# An antibody Fv against a PaaI family thioesterase

Let us begin with a tryptophan. It lies on a strand of our target, a PaaI family thioesterase from Comamonadaceae, with an arginine two positions along and a proline-rich loop nearby. We will follow an antibody Fv modelled against this site. All structures and changes in binding were predicted by computation, and none was confirmed by measurement.

The target sequence: MRLIGAAQVPAPEGRVWVRLPELREELLNQLPAAHGGVIMALLDSVMSRAAGELPGAPSRTAVTVEMSSRFHRPGRGALLAEGWVVHATRSLCSCAAQLLDAEGRVVATGSGTFKYWLAPTTWQHHEKMPAKK

The starting Fv: VH: DVQLQESGPSLVKPSQTLSLTCSVTGDSITMYYLSWIRKFPGNRLEYMGYVNYQGKAFYNPSLKSRISITRDTSKNQYYLDLNSVTTEDTATYYCANFSLSYWGQGTLVTVSA VL: DIVLTQSPATLSVTPGNSVSLSCRASQSISSFLHWYQQKSHESPRLLIKYASTLQSGIPSRFRGRGRGTRFRLSINSVETEDFGMYFCQQSYSSRYTFGGGTKLEIK

The two are predicted to dock like this:
Amino acid sequence: MRLIGAAQVPAPEGRVWVRLPELREELLNQLPAAHGGVIMALLDSVMSRAAGELPGAPSRTAVTVEMSSRFHRPGRGALLAEGWVVHATRSLCSCAAQLLDAEGRVVATGSGTFKYWLAPTTWQHHEKMPAKK
Amino acid sequence: DVQLQESGPSLVKPSQTLSLTCSVTGDSITMYYLSWIRKFPGNRLEYMGYVNYQGKAFYNPSLKSRISITRDTSKNQYYLDLNSVTTEDTATYYCANFSLSYWGQGTLVTVSA
Amino acid sequence: DIVLTQSPATLSVTPGNSVSLSCRASQSISSFLHWYQQKSHESPRLLIKYASTLQSGIPSRFRGRGRGTRFRLSINSVETEDFGMYFCQQSYSSRYTFGGGTKLEIK
């Protein structure tokens, strides 16, 4: 997110917000408007972060298994992505997201499944030098 | 062009519910976020909360037990309800888009016995 | 909550002179600071978004700058139409807050 100039900001309880205050020329398609890839990256980021920040989450890291996006209008000006958890199990998290333009209109919506990443116990033993099993 | 217009009673008695309508013309509200703001005597502005495009509302915690923001997409309208009002709720009430770049004209509501 | 402190509370100026209004945040808000003008019996009018982006239809004599906790609104060569209240507003946190305002009045 830092590469495109986006940053997480404080959000209402149960939500994750990532703002992109400036659409630099490199982020635009030929319309011009925000490139679809930039929009998908914002949607993915807020869903992944929502999964990891869920109270009681088994890990702060959740990786994308699949996501789906729907584009409703061109994204222009400053953008705001909002993500939240729909349903979680011990290992998986279903999330939803949306992206707003500078006027507060919905540019795109998203959904996805995320898997909590847990450090392997065997990997930890190898890092700490040989330990008795 | 989108236009926002607040409407409702200008006088409300203490302990009653303040109810306002924001009518939207020029576009459908189905994919839209809307904010309510109030301005007290003495020029203090307070953000009250917003409602998202799915109809879920998010409130200023100082108002959470008393406030309800809802919408009716078939009438293209938003609603503000504030319960158990006191004279301290006397203010000009505005609806505005989520980014606060576009505001209604405001409606003064006086809370008085 | 993020507190925005505006100073001065009142600023008296002769038309033609330049002024600068201050807004200070209680914590860093990056560039998520916006400026509004409100004249008597009117709704707030957005002047500047994101500290420095002048809005369409706003005269170029208005200029915003700042980042972090300190922000300023400058008006070069104040005109009689510029008198009124000025508010800053932060959108860094979803709990948007406003400054207490600066009244710009004729000297």

Numbering runs sequentially along each chain. Binder residues carry VH or VL, and all others belong to the target, including our tryptophan, Trp17. In each round, a script altered the parent sequence, meaning the best design so far.

## Round 1: VH Y33L

VH Y33L, in CDR-H1, scored below the parent sequence and was dropped. The tyrosine had hydrogen-bonded to Glu82 and Gln98 and, backbone to backbone, to Gly104. Leucine kept only contact with Leu100, and VH Tyr53 also lost its bond to Gln98. Hydrophobic bulk alone apparently could not replace a ring with a polar tip.

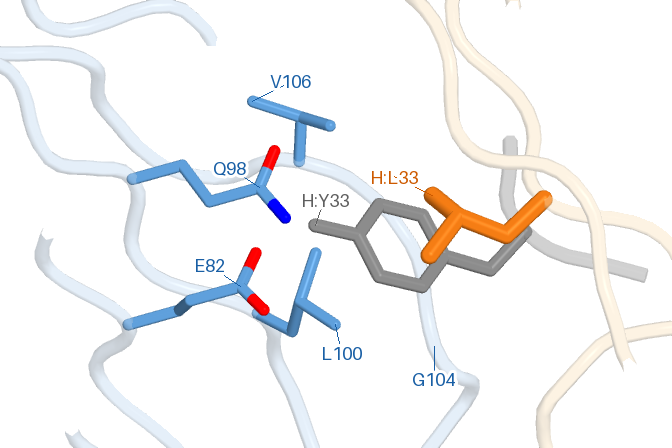
VH Y33L near Glu82, Gln98, Leu100 and Gly104, with the old side chain gray, the new one orange and target residues blue. Each close-up shows one of several predicted models, with close polar atoms joined by dashes; the text follows the consensus of the predictions, so the two can differ.

## Round 2: VH N52T

VH N52T, in CDR-H2, left predicted affinity about the same and was not kept. Asparagine had only grazed Arg15 and Gln98, and threonine made no lasting contact, so little seemed at stake.

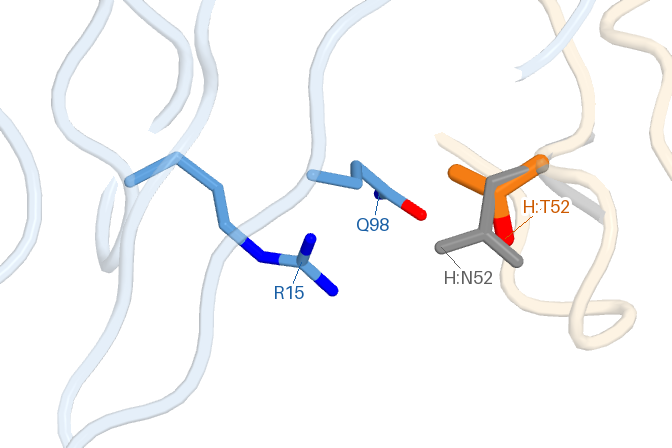
VH N52T beside Arg15 and Gln98.

## Round 3: VH Y53S

VH Y53S outperformed the parent sequence in silico and was carried forward. Serine preserved the hydrogen bond to Gln98 while giving up the ring's packing against Gln98 and Val106. Perhaps a small side chain made that bond with less crowding.

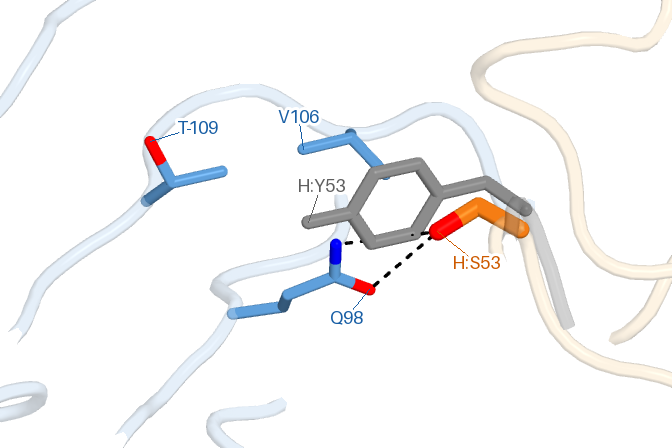
VH Y53S with Gln98, Val106 and Thr109.

## Round 4: VL F32D

With VL F32D, predicted affinity was far lower, and we kept phenylalanine. This CDR-L1 ring had rested against Val9, Arg19 and Pro21, whereas aspartate made only a salt bridge to Arg19. That arginine also gained packing and a hydrogen bond from VL Tyr50 but lost its bond to VL Tyr96. The charge pair probably could not repay the lost nonpolar contact.

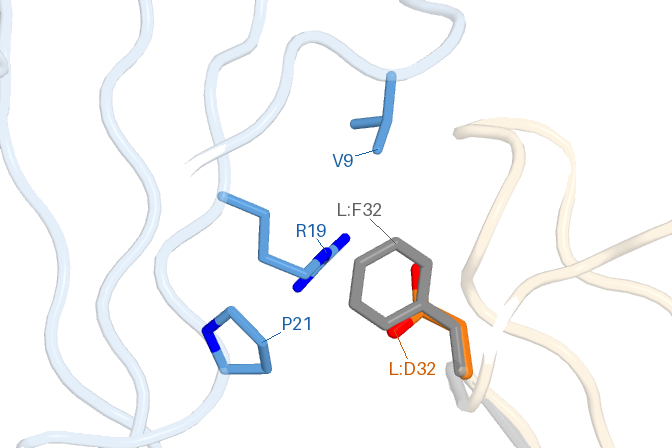
VL F32D among Val9, Arg19 and Pro21.

## Round 5: VL F32S

VL F32S was predicted to bind more weakly and was discarded. Serine merely brushed Arg19, leaving Val9 and Pro21 behind. Since this replacement was uncharged, the missing ring looks like the problem it shared with aspartate.

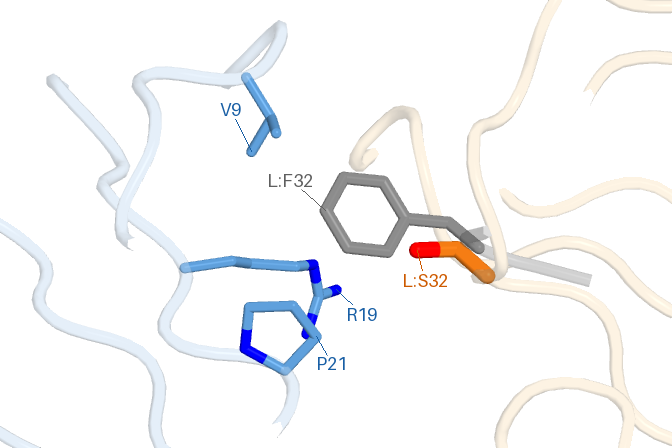
VL F32S with Val9, Arg19 and Pro21.

## Round 6: VH Q54N, VL S91D and VL Y96F

Together, VH Q54N, VL S91D and VL Y96F scored above the parent sequence and replaced it. In CDR-L3, VL Asp91 kept the backbone bond to Arg19 and added packing and a salt bridge, while VL Phe96 traded a bond to Arg19 for contact with Trp17. VH Asn54 bonded to Gln98, where glutamine had leaned on Trp84. Notice that Arg19 gained an acidic partner with VL Phe32 still in place, though we cannot credit any single substitution.

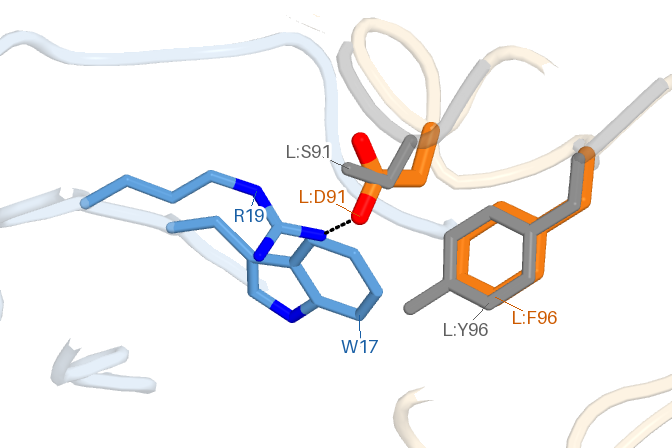
VL Y96F and VL S91D beside Trp17 and Arg19.

## Round 7: VH M31Y and VL S93Y

The predicted effect of VH M31Y with VL S93Y was negative, so neither stayed. VH Tyr31 reproduced methionine's contacts with His72 and Val106, and VL Tyr93 still met Pro10. Next door, however, VL Ser94 lost its backbone hydrogen bond to Pro10, a possible source of the penalty.

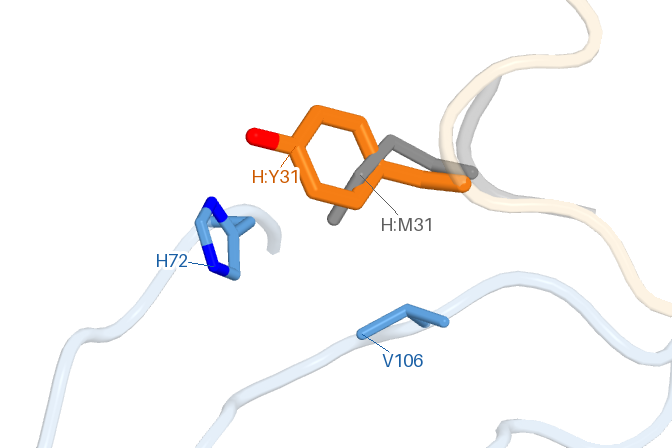
VH M31Y against His72 and Val106.

## Round 8: VH L34F and VH Y50F

Predicted affinity was higher with VH L34F and VH Y50F, and both were retained. Neither residue at VH 34 touched the target consistently. VH Phe50 stayed against Pro12 and Trp17 but lacked the tyrosine's bond to Glu82. That hydroxyl seemed dispensable, although the contacts do not explain the gain.

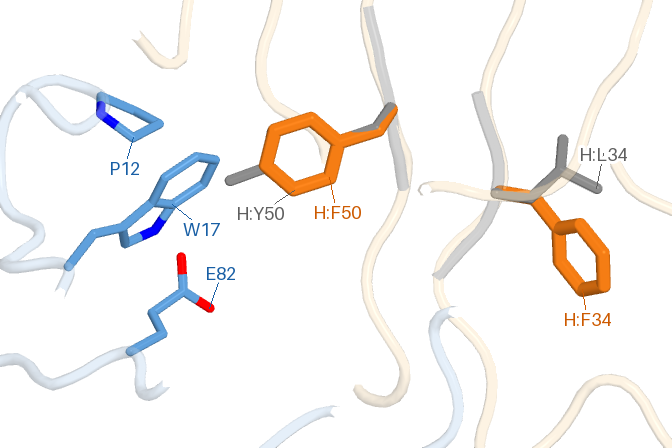
VH Y50F and VH L34F, shown with Pro12, Trp17 and Glu82.

## Round 9: VH N97H and VL S93R

VH N97H plus VL S93R underperformed in silico and was set aside. In CDR-H3, histidine gave up asparagine's bond to the Glu103 backbone, though VH Ser101 gained a bond to that glutamate. VL Arg93 still touched Pro10, but the VL Ser94 backbone bond vanished again, as did contact between VL Phe32 and Pro21. Either substitution could have been responsible.

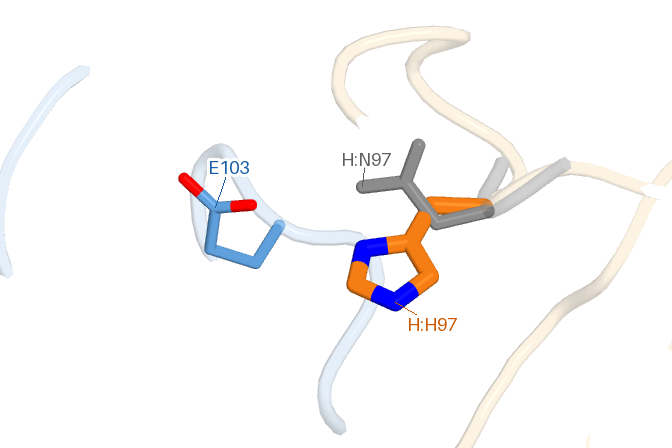
VH N97H beside Glu103.

## Round 10: VL S31N

VL S31N scored level with the parent sequence and was not adopted. Serine had made no persistent contact, and asparagine only skimmed Pro21, as we might expect at the rim of an interface.

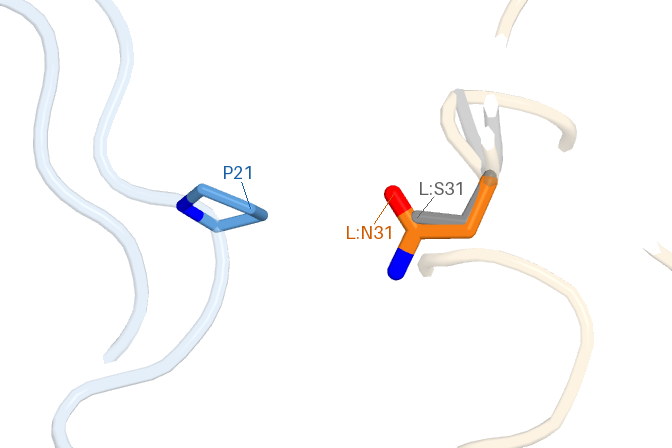
VL S31N near Pro21.

## Round 11: VH Y33S, VH S53T and VH F58A

The combination of VH Y33S, VH S53T and VH F58A was predicted to bind far more weakly and was rejected. VH Ser33 held the backbone bond to Gly104 but lost Glu82, Gln98 and Leu100. VH Ala58 kept Pro12 and lost Arg15, while VH Thr53 kept the Gln98 bond and added contact with Val106. Removing the rings was the likeliest cost, consistent with round 1.

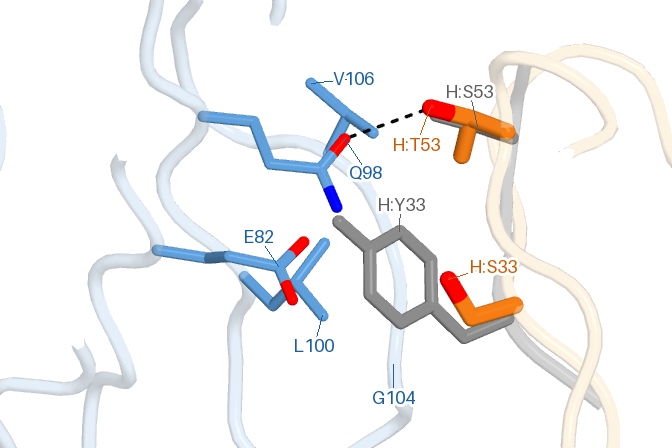
VH Y33S and VH S53T with Glu82, Gln98, Leu100, Gly104 and Val106.

## Round 12: VH N52S, VH Y102R and VL S94W

For VH N52S, VH Y102R and VL S94W, the predicted effect was positive, giving us a new parent sequence. VL Trp94 preserved serine's bond to Pro10 and its contacts with Ala11, Pro12 and Trp17, and added a bond to the Ala11 backbone. VH Arg102 turned simple contact with Glu103 into a salt bridge, and VL Tyr50 bonded to Arg19. VH Ser52 shed only faint contacts. The added polar interactions plausibly helped, but none was tested alone.

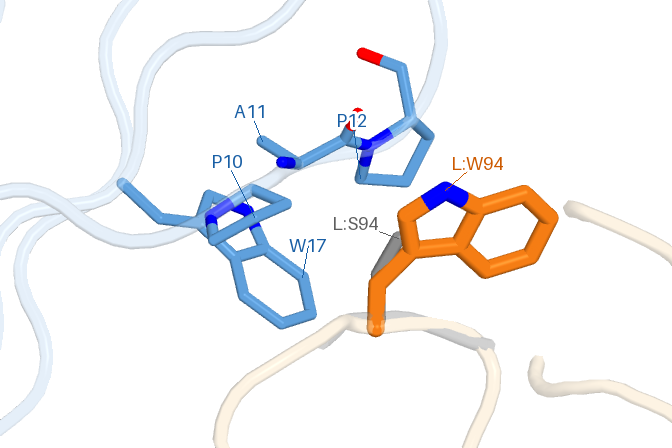
VL S94W along Pro10, Ala11, Pro12 and Trp17.

## Round 13: VH S53P, VH F58W and VL S93V

VH S53P, VH F58W and VL S93V jointly scored below the parent sequence and went no further. Proline, having no hydroxyl, exchanged the Gln98 bond for contact with Val106. VH Trp58 reached Glu13 as well as Pro12 and Arg15. VL Val93 still met Pro10, but the neighboring backbone bond disappeared once more, along with the links from VL Tyr50 to Arg19 and VL Phe32 to Pro21. These losses probably outweighed the added packing.

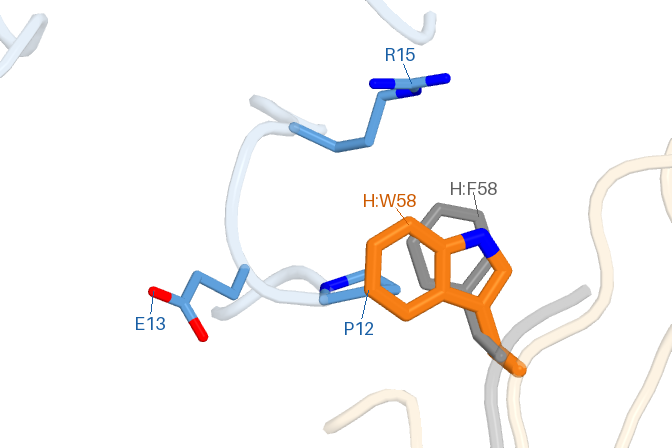
VH F58W with Pro12, Glu13 and Arg15.

## Round 14: VH F58W, VH R102Y and VL F32Y

With VH F58W, VH R102Y and VL F32Y, predicted affinity hardly moved, and the parent sequence stood. VH Trp58 added a bond to the Glu13 backbone, while VH Tyr102 touched Glu103 without a salt bridge. VL Tyr32 retained only Arg19, which lost its bond to VL Tyr50. Gains and losses may have cancelled, or each may have been small.

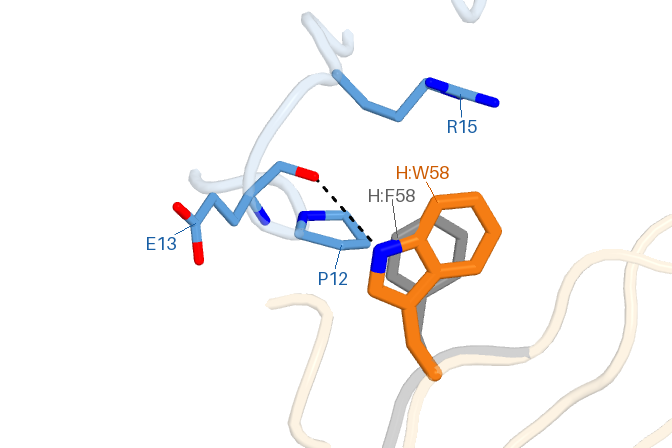
VH F58W alongside Pro12, Glu13 and Arg15.

## Round 15: VH Y32N, VH Y33N and VH S53N

VH Y32N, VH Y33N and VH S53N underperformed by a wide margin in silico and were abandoned. VH Asn32 still lay against Arg105, and VH Asn53 kept the Gln98 bond while reaching Val106. VH Asn33, however, lost all the tyrosine's hydrogen bonds and its firm packing, making it the leading suspect.

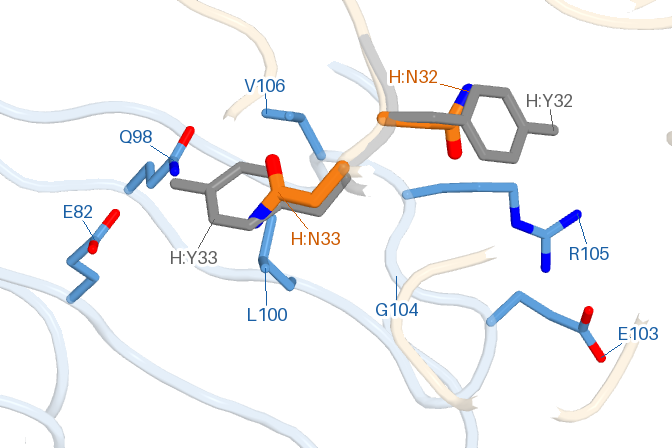
VH Y33N and VH Y32N near Glu82, Gln98, Leu100, Gly104 and Arg105.

## The resulting design

The best design came from round 12. It scored far above the start, with a confidently predicted interface, and carried VH L34F, Y50F, N52S, Y53S, Q54N and Y102R with VL S91D, S94W and Y96F.

Its sequence: VH: DVQLQESGPSLVKPSQTLSLTCSVTGDSITMYYFSWIRKFPGNRLEYMGFVSSNGKAFYNPSLKSRISITRDTSKNQYYLDLNSVTTEDTATYYCANFSLSRWGQGTLVTVSA VL: DIVLTQSPATLSVTPGNSVSLSCRASQSISSFLHWYQQKSHESPRLLIKYASTLQSGIPSRFRGRGRGTRFRLSINSVETEDFGMYFCQQDYSWRFTFGGGTKLEIK

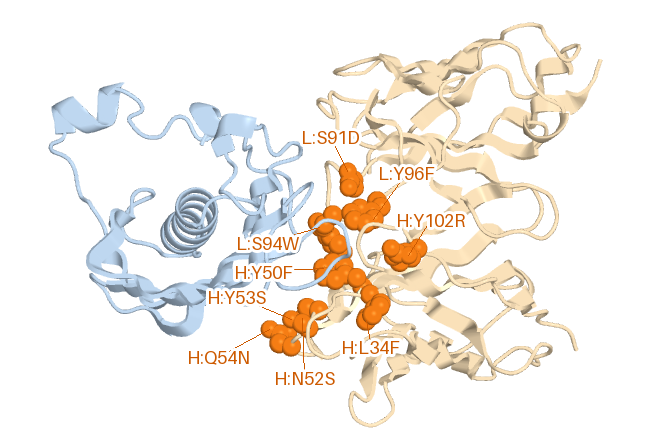
The final complex, with the target pale blue, the binder pale orange and side chains that differ from the start as orange spheres.

## What this target wants

So what did the predictions favor? Most clearly, they favored tyrosine at VH 33, reaching Glu82, Gln98 and Leu100, and a ring at VL 32, with phenylalanine covering Val9, Arg19 and Pro21. At VH 53, they preferred a small serine bonded to Gln98.

Our opening tryptophan ended up among aromatics: VH Phe50, VL Trp94 and the untested VH Phe98, with VH Phe58 nearby on Pro12. Charge pairs also featured, VL Asp91 with Arg19 and VH Arg102 with Glu103, though both arrived alongside other substitutions. Backbone bonds tied VH 31 to Val106, VH 33 to Gly104 and VL 94 to Pro10.

The predictions argued against removing the ring at VH 33 or VL 32, even for a salt bridge at the latter. More tentatively, they favored keeping VH Asn97 bonded to the Glu103 backbone and keeping VL 93 small, since every larger residue tried there came with the loss of the backbone bond to Pro10.